Nanobody design against a Bacteroidota heavy-metal-associated domain

A binder at this site has to pair with charges of both signs, satisfy polar groups that would otherwise face water, and cover a few nonpolar patches, all across a mix of helix, strand and loop. The target is a heavy-metal-associated domain-containing protein from Bacteroidota, possibly one domain of it, and the binder is a 118-residue nanobody. All structures here are modeled, so every effect on binding is a prediction rather than a measurement.

Target sequence: MIKVFKTNIDSPDHADLVKNSLLMKFPGFRIDFDLEDSDRILRVEGGYFRAEEISGCLKEHGFTCVDLPIDLSFDI

Starting nanobody: QVQLVQSGGGLVQAGGSLRLSCAASVRLSSLGRIGWYRQAPGKQRELVADISNGGIAFYADSGKGRFTISRDNAKNTVYLQMNRLKPEDTAVYYCHALDQWDVDIEAWGQGTQVTVSS

This is the structural model for those sequences.
């Protein structure tokens, strides 16, 4: 399952903090950032997960995210 | 739209101290994070310190142990206390804030010059 998010994460230091937090909740997931993209992209790949589990983790660190685009949450 | 008005900064000798201030046009509790970046000539802008809406501070290694971020919620103002300043701290310092709810809302202050002479 792959989901892509637009985020407001604004530095590599913050990206590392969030990535480590996500990997504690989702061991073995692939967590990738593209902070050079104007949308400051977060890509999450792994088993089944809900978008709100990702946004909840980001909010704990004072960040927000939005699903981008919601159709990418379904790999048919 | 969030507006950030900076004050403080200036010229100081190495070993000295400065306090930067940043006043927000909104309650600090409506911001996800607020803090400072800096940019020296010919260098990329870098995070210095910020603080989350829950009050958890983050400090970059370059200022860790010398810089302290704090909030005054009643004044909607965040402070960066910079101690034991080094010539390497010379840069333009920018206040930066992220909205707590809207991923597209962020704000930058106007910038303030900090110059540390040897």
């Amino acid at each position: 399952m792959i989901k892509v998010f637009k985020t407001n994460i604004d530095s590599p230091d913050h990206a590392d903090l969030v990535k480590n937090s996500l990997l504690m909740k989702f061991p073995g997931f692939r967590i990738d950032f593209d902070l050079e993209d104007s949308d400051r992209i977060l890509r999450v790949e792994g088993g089944y997960f809900r978008a709100e589990e990702i946004s909840g983790c980001l909010k704990e660190h004072g960040f927000t995210c939005v699903d981008l685009p919601i159709d990418l949450s379904f790999d048919i | 739209q969030v507006q950030l008005v900076q004050s403080g900064g200036g010229l100081v000798q190495a070993g000295g101290s400065l306090r930067l201030s940043c006043a927000a046009s909104v309650r600090l509790s409506s911001l996800g994070r607020i803090g400072w970046y800096r940019q020296a000539p010919g260098k990329q802008r870098e995070l210095v310190a910020d603080i989350s809406n829950g009050g958890i501070a983050f400090y970059a290694d370059s200022g860790k142990g010398r810089f302290t971020i704090s909030r005054d919620n009643a004044k909607n103002t965040v402070y960066l206390q910079m101690n034991r300043l080094k010539p390497e701290d010379t840069a333009v310092y920018y206040c930066h804030a992220l909205d707590q709810w809207d991923v597209d809302i962020e704000a930058w202050g106007q910038g303030t010059q900090v110059t540390v002479s040897s």

Numbering runs sequentially along each chain and follows no antibody scheme. Each variant changes the incumbent, the best nanobody so far, and is compared with it.

At the start, the binder's CDR1 residue Arg33 hydrogen-bonds to the backbone of target His61 and lies against Gly62 and Phe63. Framework residues Tyr37 and Leu47, with Asp50 and Phe58 of CDR2, meet the target's Asp10, Ser11, Asp13 and His14. CDR3 reaches target residues 6 to 8, Arg40, Lys59, Phe63 and Val66.

Think of G32I with E106I as a predicted downgrade to binding. In CDR1, Ile32 rests against the target's Gly62 and Phe63, where glycine only grazed Gly62. In CDR3, Ile106 gives up the glutamate's salt bridge to target Arg40 and finds no steady partner. The pose shifts: binder Arg33 and Ser52 gain hydrogen bonds, while Tyr37 loses its bond to target Asp10. The added packing apparently does not cover the losses.

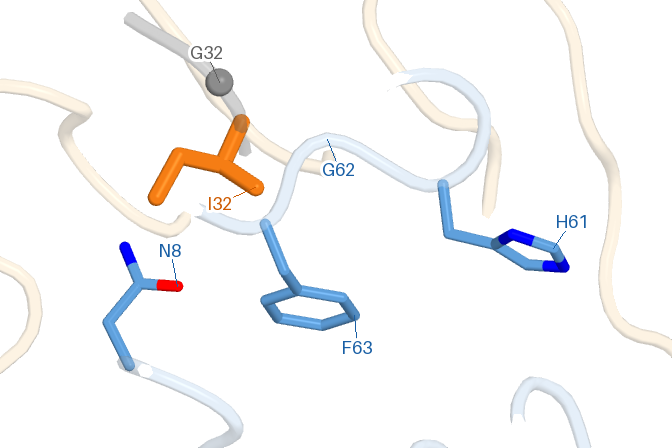
G32I near target Asn8, His61, Gly62 and Phe63, with the old side chain gray, the new one orange and target residues blue. In every panel, a dashed line is a polar contact in that particular model; the text counts only contacts that most of the models share.

There is reason to expect that R33K with D104K makes binding much weaker. No reliable pose emerges, so only the old contacts can guide an explanation. Lysine keeps the charge of Arg33 but lacks its flat, multi-donor guanidinium group. In CDR3, Asp104 forms a salt bridge with target Lys6, and a lysine there would turn attraction into repulsion.

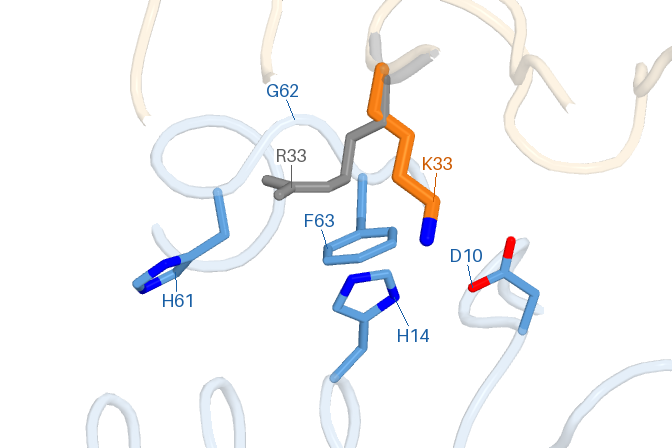
R33K overlaid on the incumbent's pose, near target His14, His61, Gly62 and Phe63.

If R33P is introduced, the predicted verdict for binding is severe impairment. The model cannot place this binder with confidence. Proline has neither the reach nor the hydrogen-bond donors that Arg33 offers the target's His61 to Phe63 stretch, and it also constrains the backbone. As a lone change, it shows that position 33 is sensitive.

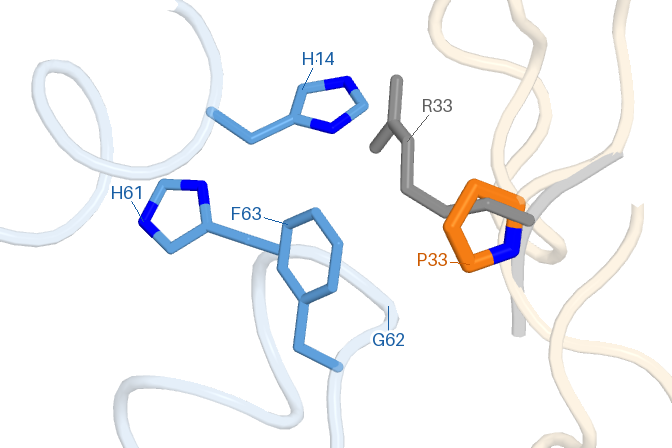
R33P overlaid on the incumbent's pose, near target His14, His61, Gly62 and Phe63.

For the R33N and V103I variant, the interface is predicted to bind far worse. The pose is again uncertain. Asparagine can donate hydrogen bonds but is probably too short to stand in for arginine. Val103 in CDR3 nestles among the target's Lys6, Thr7, Asn8 and Val66, where an extra carbon might crowd the fit. Either change could be responsible.

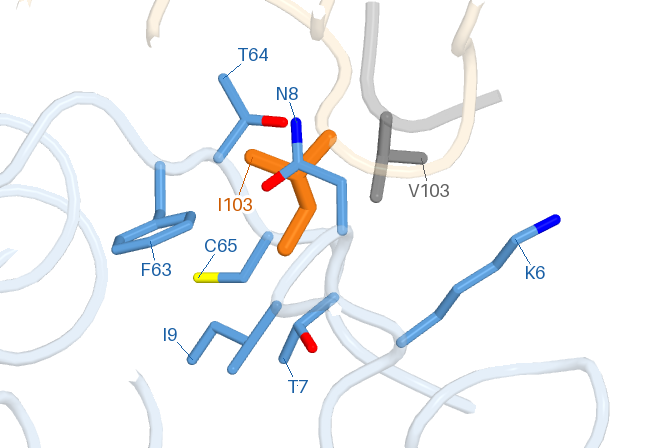
V103I overlaid on the incumbent's pose, near target Lys6, Thr7, Asn8 and Thr64.

With L98P, the modeled interface is likely about as good as the incumbent's. Leu98 in CDR3 lies against target Asn8 and Phe63, whereas proline makes no lasting contact. The binder shifts, losing its Tyr37 bond to target Asp10 among other contacts, while its Ser52 engages target Glu60 and His61. These exchanges may cancel out. Leucine stays.

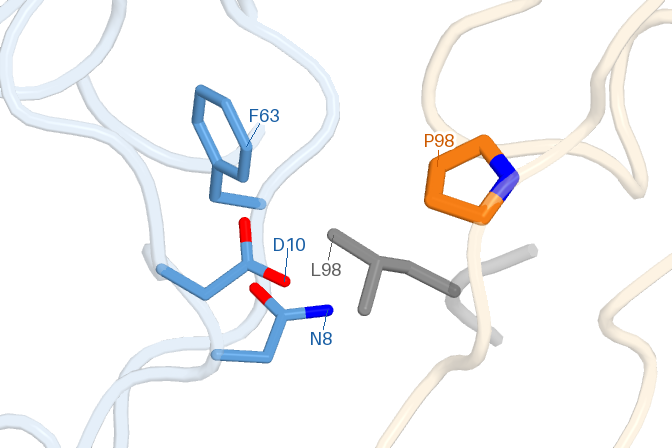
L98P near target Asn8, Asp10 and Phe63.

Think of G32D with D104F as an expected step down in binding. There is no trustworthy pose to inspect. Asp32 would put a charge where glycine just brushes target Gly62, and phenylalanine cannot keep the salt bridge from Asp104 to target Lys6. Both are plausible costs.

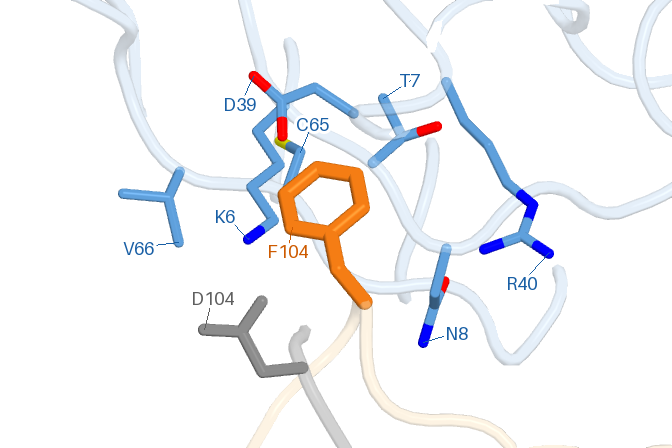
D104F overlaid on the incumbent's pose, near target Lys6, Thr7, Asn8 and Arg40.

There is reason to expect that F58K with D104F weakens binding greatly. Phe58 in CDR2 sits against target Asp13. A lysine might in principle pair with that acid, but no dependable pose forms. The variant gives up both an aromatic surface and the salt bridge to target Lys6, so the damage cannot be assigned to one change.

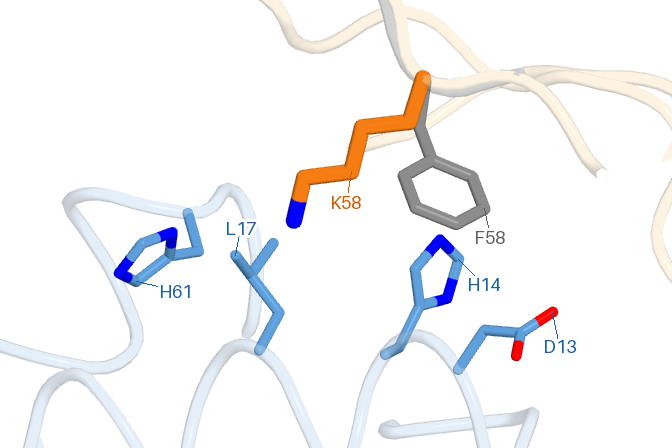
F58K overlaid on the incumbent's pose, near target Asp13, His14 and Leu17.

If A57P and W101E are introduced, the predicted verdict is improvement. Trp101 in CDR3 leans on target Lys59, and glutamate replaces that packing with a salt bridge, a natural match for a lysine's charged tip. Position 57 in CDR2 has no steady target contact before or after, though proline might stiffen the loop. Binder Arg33 also gains packing against target His14. Both changes enter the incumbent, with the credit undivided.

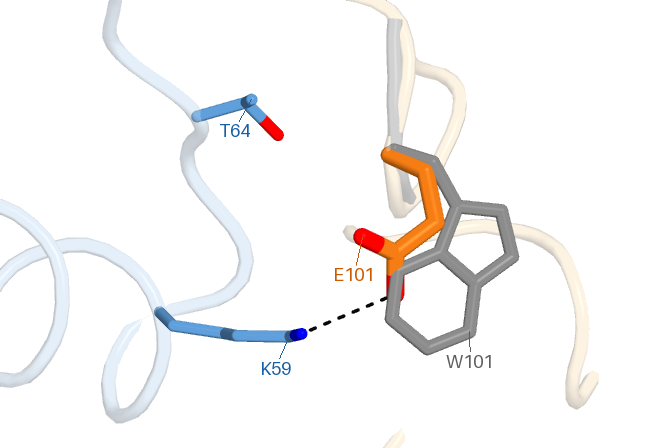
W101E near target Lys59 and Thr64.

For the S52T variant, the interface is modeled to bind better. Serine and threonine alike only skim target His61 from CDR2, so direct contact does not explain the gain. Elsewhere, binder Tyr37 now rests on target Ser11, and binder Phe58 extends to target Leu17. The branched side chain may help seat its neighbors. Thr52 is carried forward.

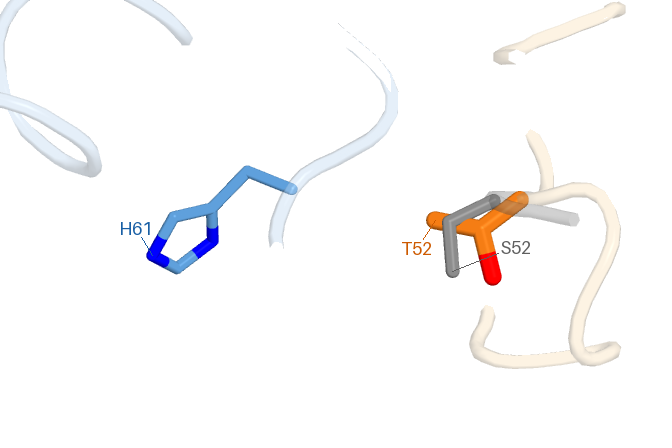
S52T near target His61.

With V103H, the predicted interface is likely far worse than the incumbent's. Valine contacts five target residues: Lys6, Thr7, Asn8, Thr64 and Val66. Histidine adds a hydrogen bond to Lys6 but keeps packing only against Lys6 and Thr64. This single change suggests that a compact, nonpolar fit between the two strands is worth more than an added polar bond.

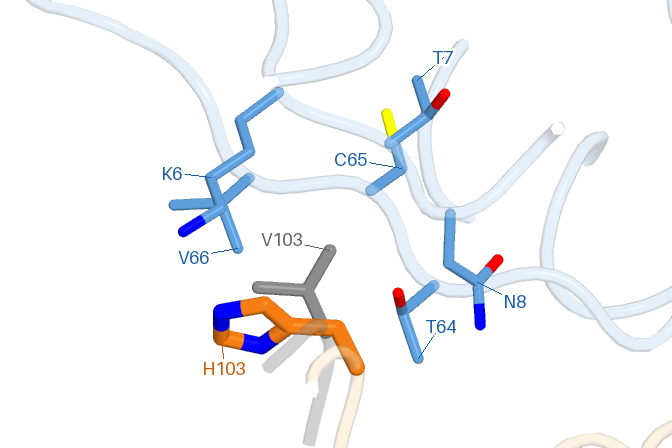
V103H near target Lys6, Thr7, Asn8, Thr64 and Val66.

Think of F58W with D102P as a large predicted downgrade. Tryptophan keeps the contact with target Asp13 but, despite its size, loses Leu17. In CDR3, Pro102 drops the aspartate's faint touch on target Thr64. Binder Asp99 gains a backbone hydrogen bond to target Asn8, while binder Leu98 loses Asn8 and Val103 loses Lys6. Proline may be reshaping the loop, though the larger ring could also be at fault.

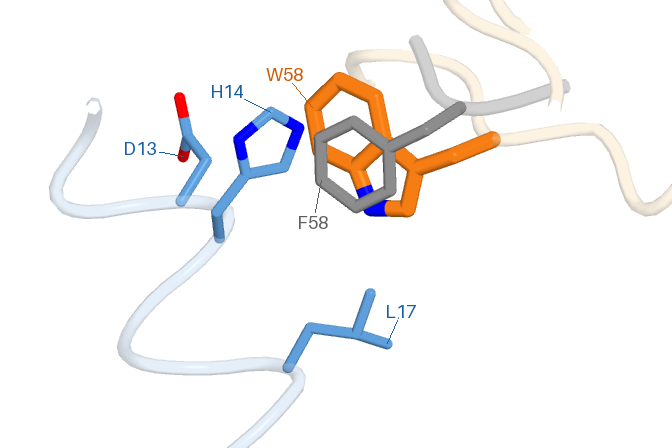
F58W near target Asp13, His14 and Leu17.

There is reason to expect that R33Y with L98Y makes binding far weaker. The model settles on no clear pose. Arg33 and Leu98 both touch target Phe63, so two bulky rings might compete for the same space. Tyrosine is also unlikely to reproduce the arginine's bond to the backbone of target His61.

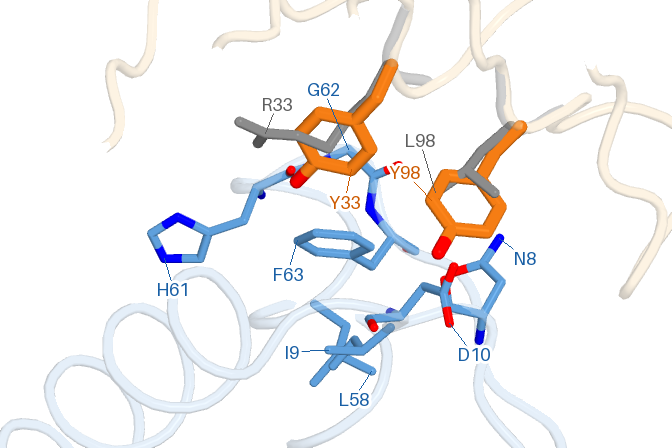
R33Y and L98Y overlaid on the incumbent's pose, near target Asn8, His61, Gly62 and Phe63.

If F58Y and L98P are introduced, the expected verdict is heavy impairment. No pose is convincing. Tyrosine adds a hydroxyl to the ring that lies against target Asp13 and Leu17, and proline would remove the packing on target Asn8 and Phe63. L98P alone is roughly neutral in the starting design, which casts suspicion on the hydroxyl, although the incumbent has changed since then.

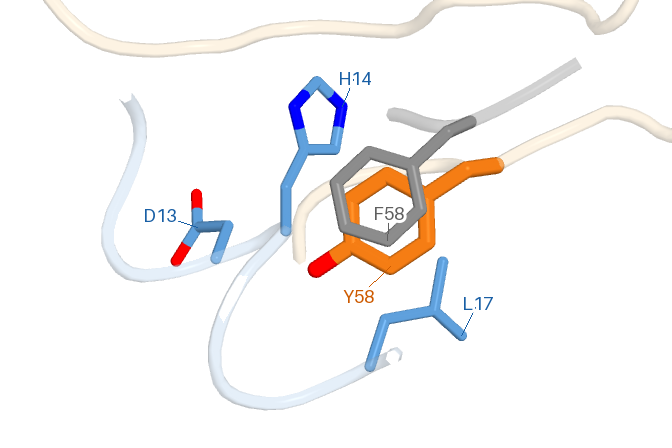
F58Y near target Asp13, His14 and Leu17.

For the Q100K variant, the interface is predicted to bind about the same. Gln100 in CDR3 hydrogen-bonds to target Thr64 through its backbone, while Lys100 has only a glancing contact there. Neither side chain has a clear partner, which may explain the tolerance. Glutamine stays.

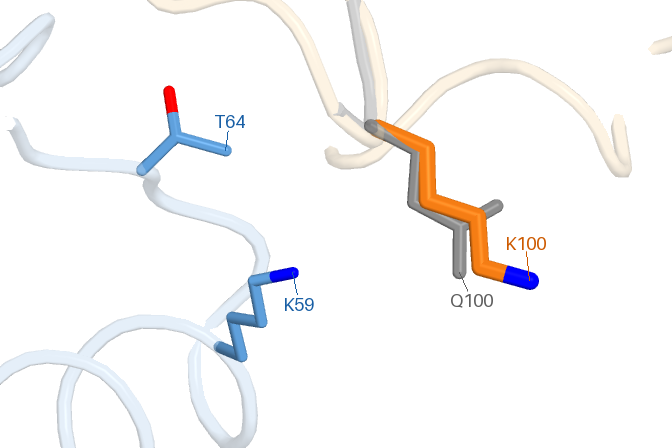
Q100K near target Lys59 and Thr64.

With P57A and E101W, the modeled interface is likely on a par with the incumbent's. This restores two starting residues while keeping Thr52. Position 101 returns from a salt bridge with target Lys59 to packing against it, position 57 still has no steady contact, and binder Phe58 loses target Leu17. The earlier benefit of the pair therefore looks uncertain or dependent on context. Pro57 and Glu101 remain.

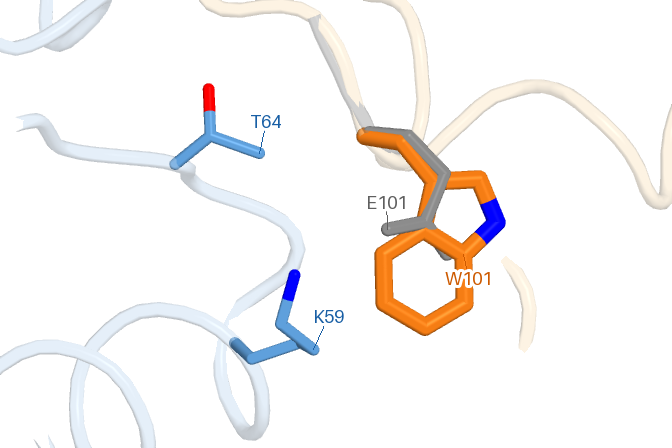
E101W near target Lys59 and Thr64.

Think of R33E with L98V as a steep predicted downgrade. The binder has no well-defined placement. Glutamate reverses the charge at position 33 and cannot donate a hydrogen bond to the backbone of target His61. Valine shortens the side chain that reaches target Asn8 and Phe63. Losing the arginine is the likelier cause, but this pair does not isolate it.

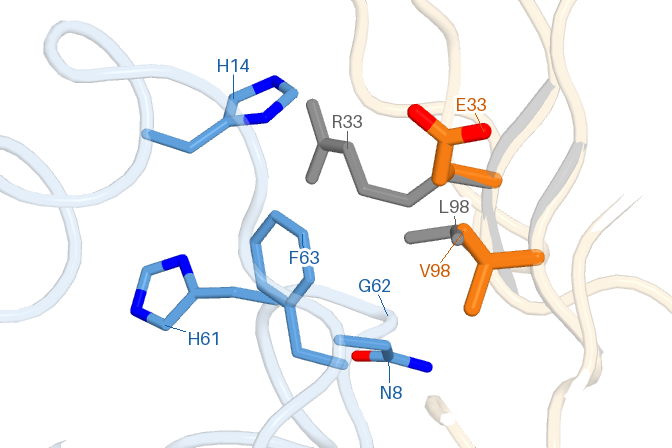
R33E and L98V overlaid on the incumbent's pose, near target Asn8, His14, His61 and Phe63.

There is reason to expect that D50N with F58Y leaves binding much weaker. The pose is unresolved. Asp50 in CDR2 hydrogen-bonds to target His14, and asparagine removes the charge and swaps an acceptor for a donor. Tyr58 again brings a hydroxyl toward target Asp13 and Leu17. Both changes face the same helix, and either might disturb the fit.

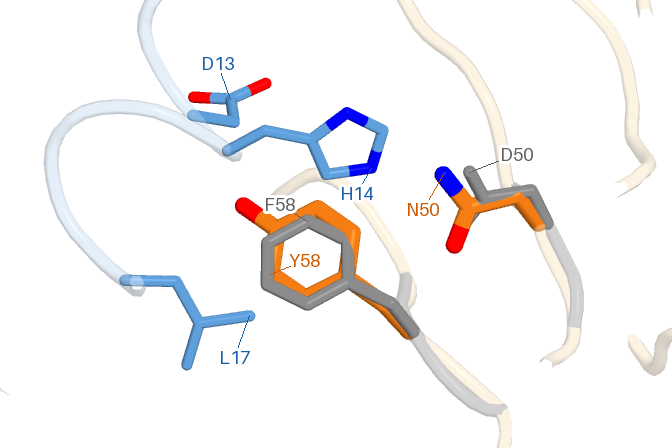
F58Y and D50N overlaid on the incumbent's pose, near target Asp13, His14 and Leu17.

If D102S and E106K are introduced, the computed verdict is improvement. Although Glu106 pairs with target Arg40 in the starting design, in the incumbent it sits close to the like-charged Asp10. Lysine turns that apparent repulsion into a salt bridge, at the price of lying near Arg40. Ser102 lightly touches target Asn8 as well as Thr64, and binder Val103 gains a backbone hydrogen bond to Thr64. The charge reversal is an appealing explanation, but the serine may contribute too. Both changes join the incumbent.

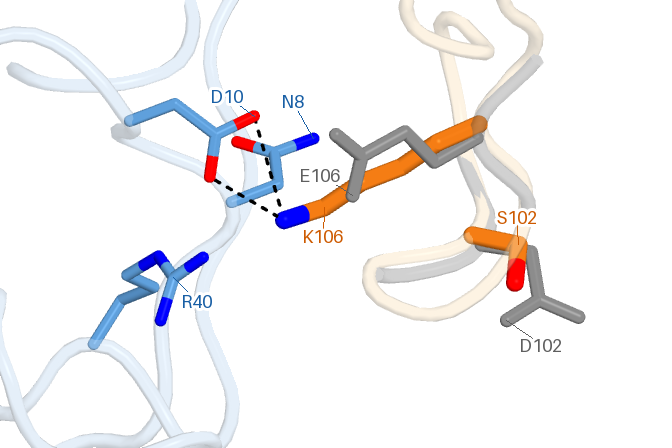
E106K and D102S near target Asn8, Asp10 and Arg40.

For the R33K and S102R variant, the interface is predicted to bind far worse. Lys33 keeps all of the arginine's contacts, including the bond to the backbone of target His61, and Arg102 only brushes target Thr64. Binder Tyr37 trades packing on target Ser11 for a hydrogen bond to Asp10, Leu47 loses target His14, and Val103 loses its backbone bond to Thr64. These contacts do not fully explain so large a drop, and either change could be behind it.

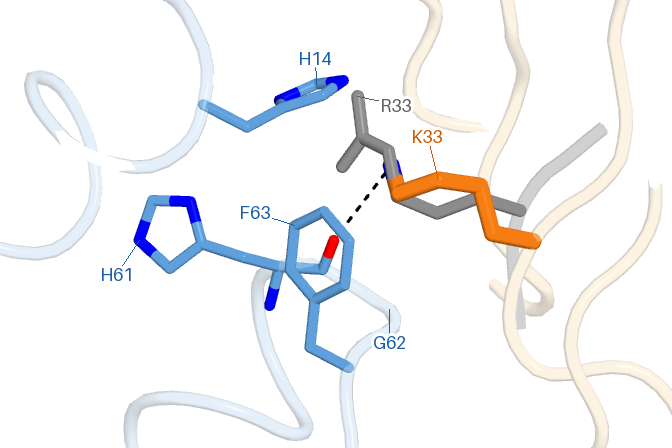
R33K near target His14, His61, Gly62 and Phe63.

The best design overall carries S52T, A57P, W101E, D102S and E106K. It is predicted to bind far better than the starting nanobody, and its interface is modeled with confidence.

Final nanobody: QVQLVQSGGGLVQAGGSLRLSCAASVRLSSLGRIGWYRQAPGKQRELVADITNGGIPFYADSGKGRFTISRDNAKNTVYLQMNRLKPEDTAVYYCHALDQESVDIKAWGQGTQVTVSS

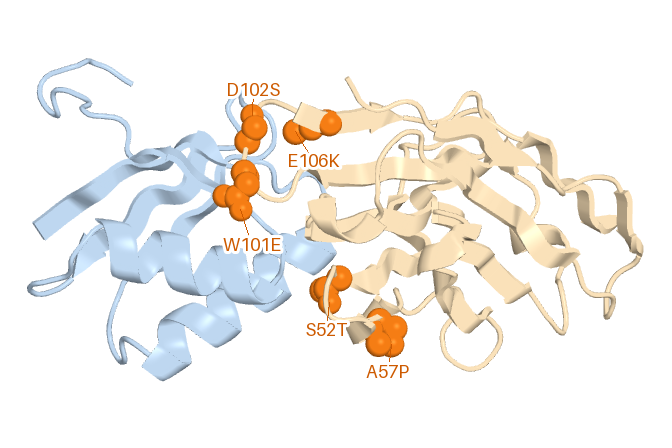
The whole final complex, with the target pale blue, the binder pale orange and the side chains that differ from the start as orange spheres.

The predictions favor a binder built around Arg33 and Val103. Arginine spans the target's His14, Gly62 and Phe63 while bonding to the backbone of His61, and every variant that replaces it fares far worse, though only proline is tested alone. Valine supplies a small, nonpolar side chain that fits between the target's strands. Against the helix bearing Asp13, His14 and Leu17, the models favor keeping binder Phe58 and Asp50, although their replacements always come with another change. Threonine is preferred to serine at 52, apparently for indirect reasons.

Around this core, the favored design matches charges: binder Asp104 with target Lys6, Lys106 with Asp10, and Glu101 with Lys59, where tryptophan may serve as well. Binder Tyr37, Leu47, His96 and Leu98 complete the interface, and position 100 tolerates lysine. The predictions argue against proline at 33 and histidine at 103 and, less directly, against other replacements for Arg33, a larger or more polar side chain at 58, loss of the acid at 104, and proline or arginine at 102.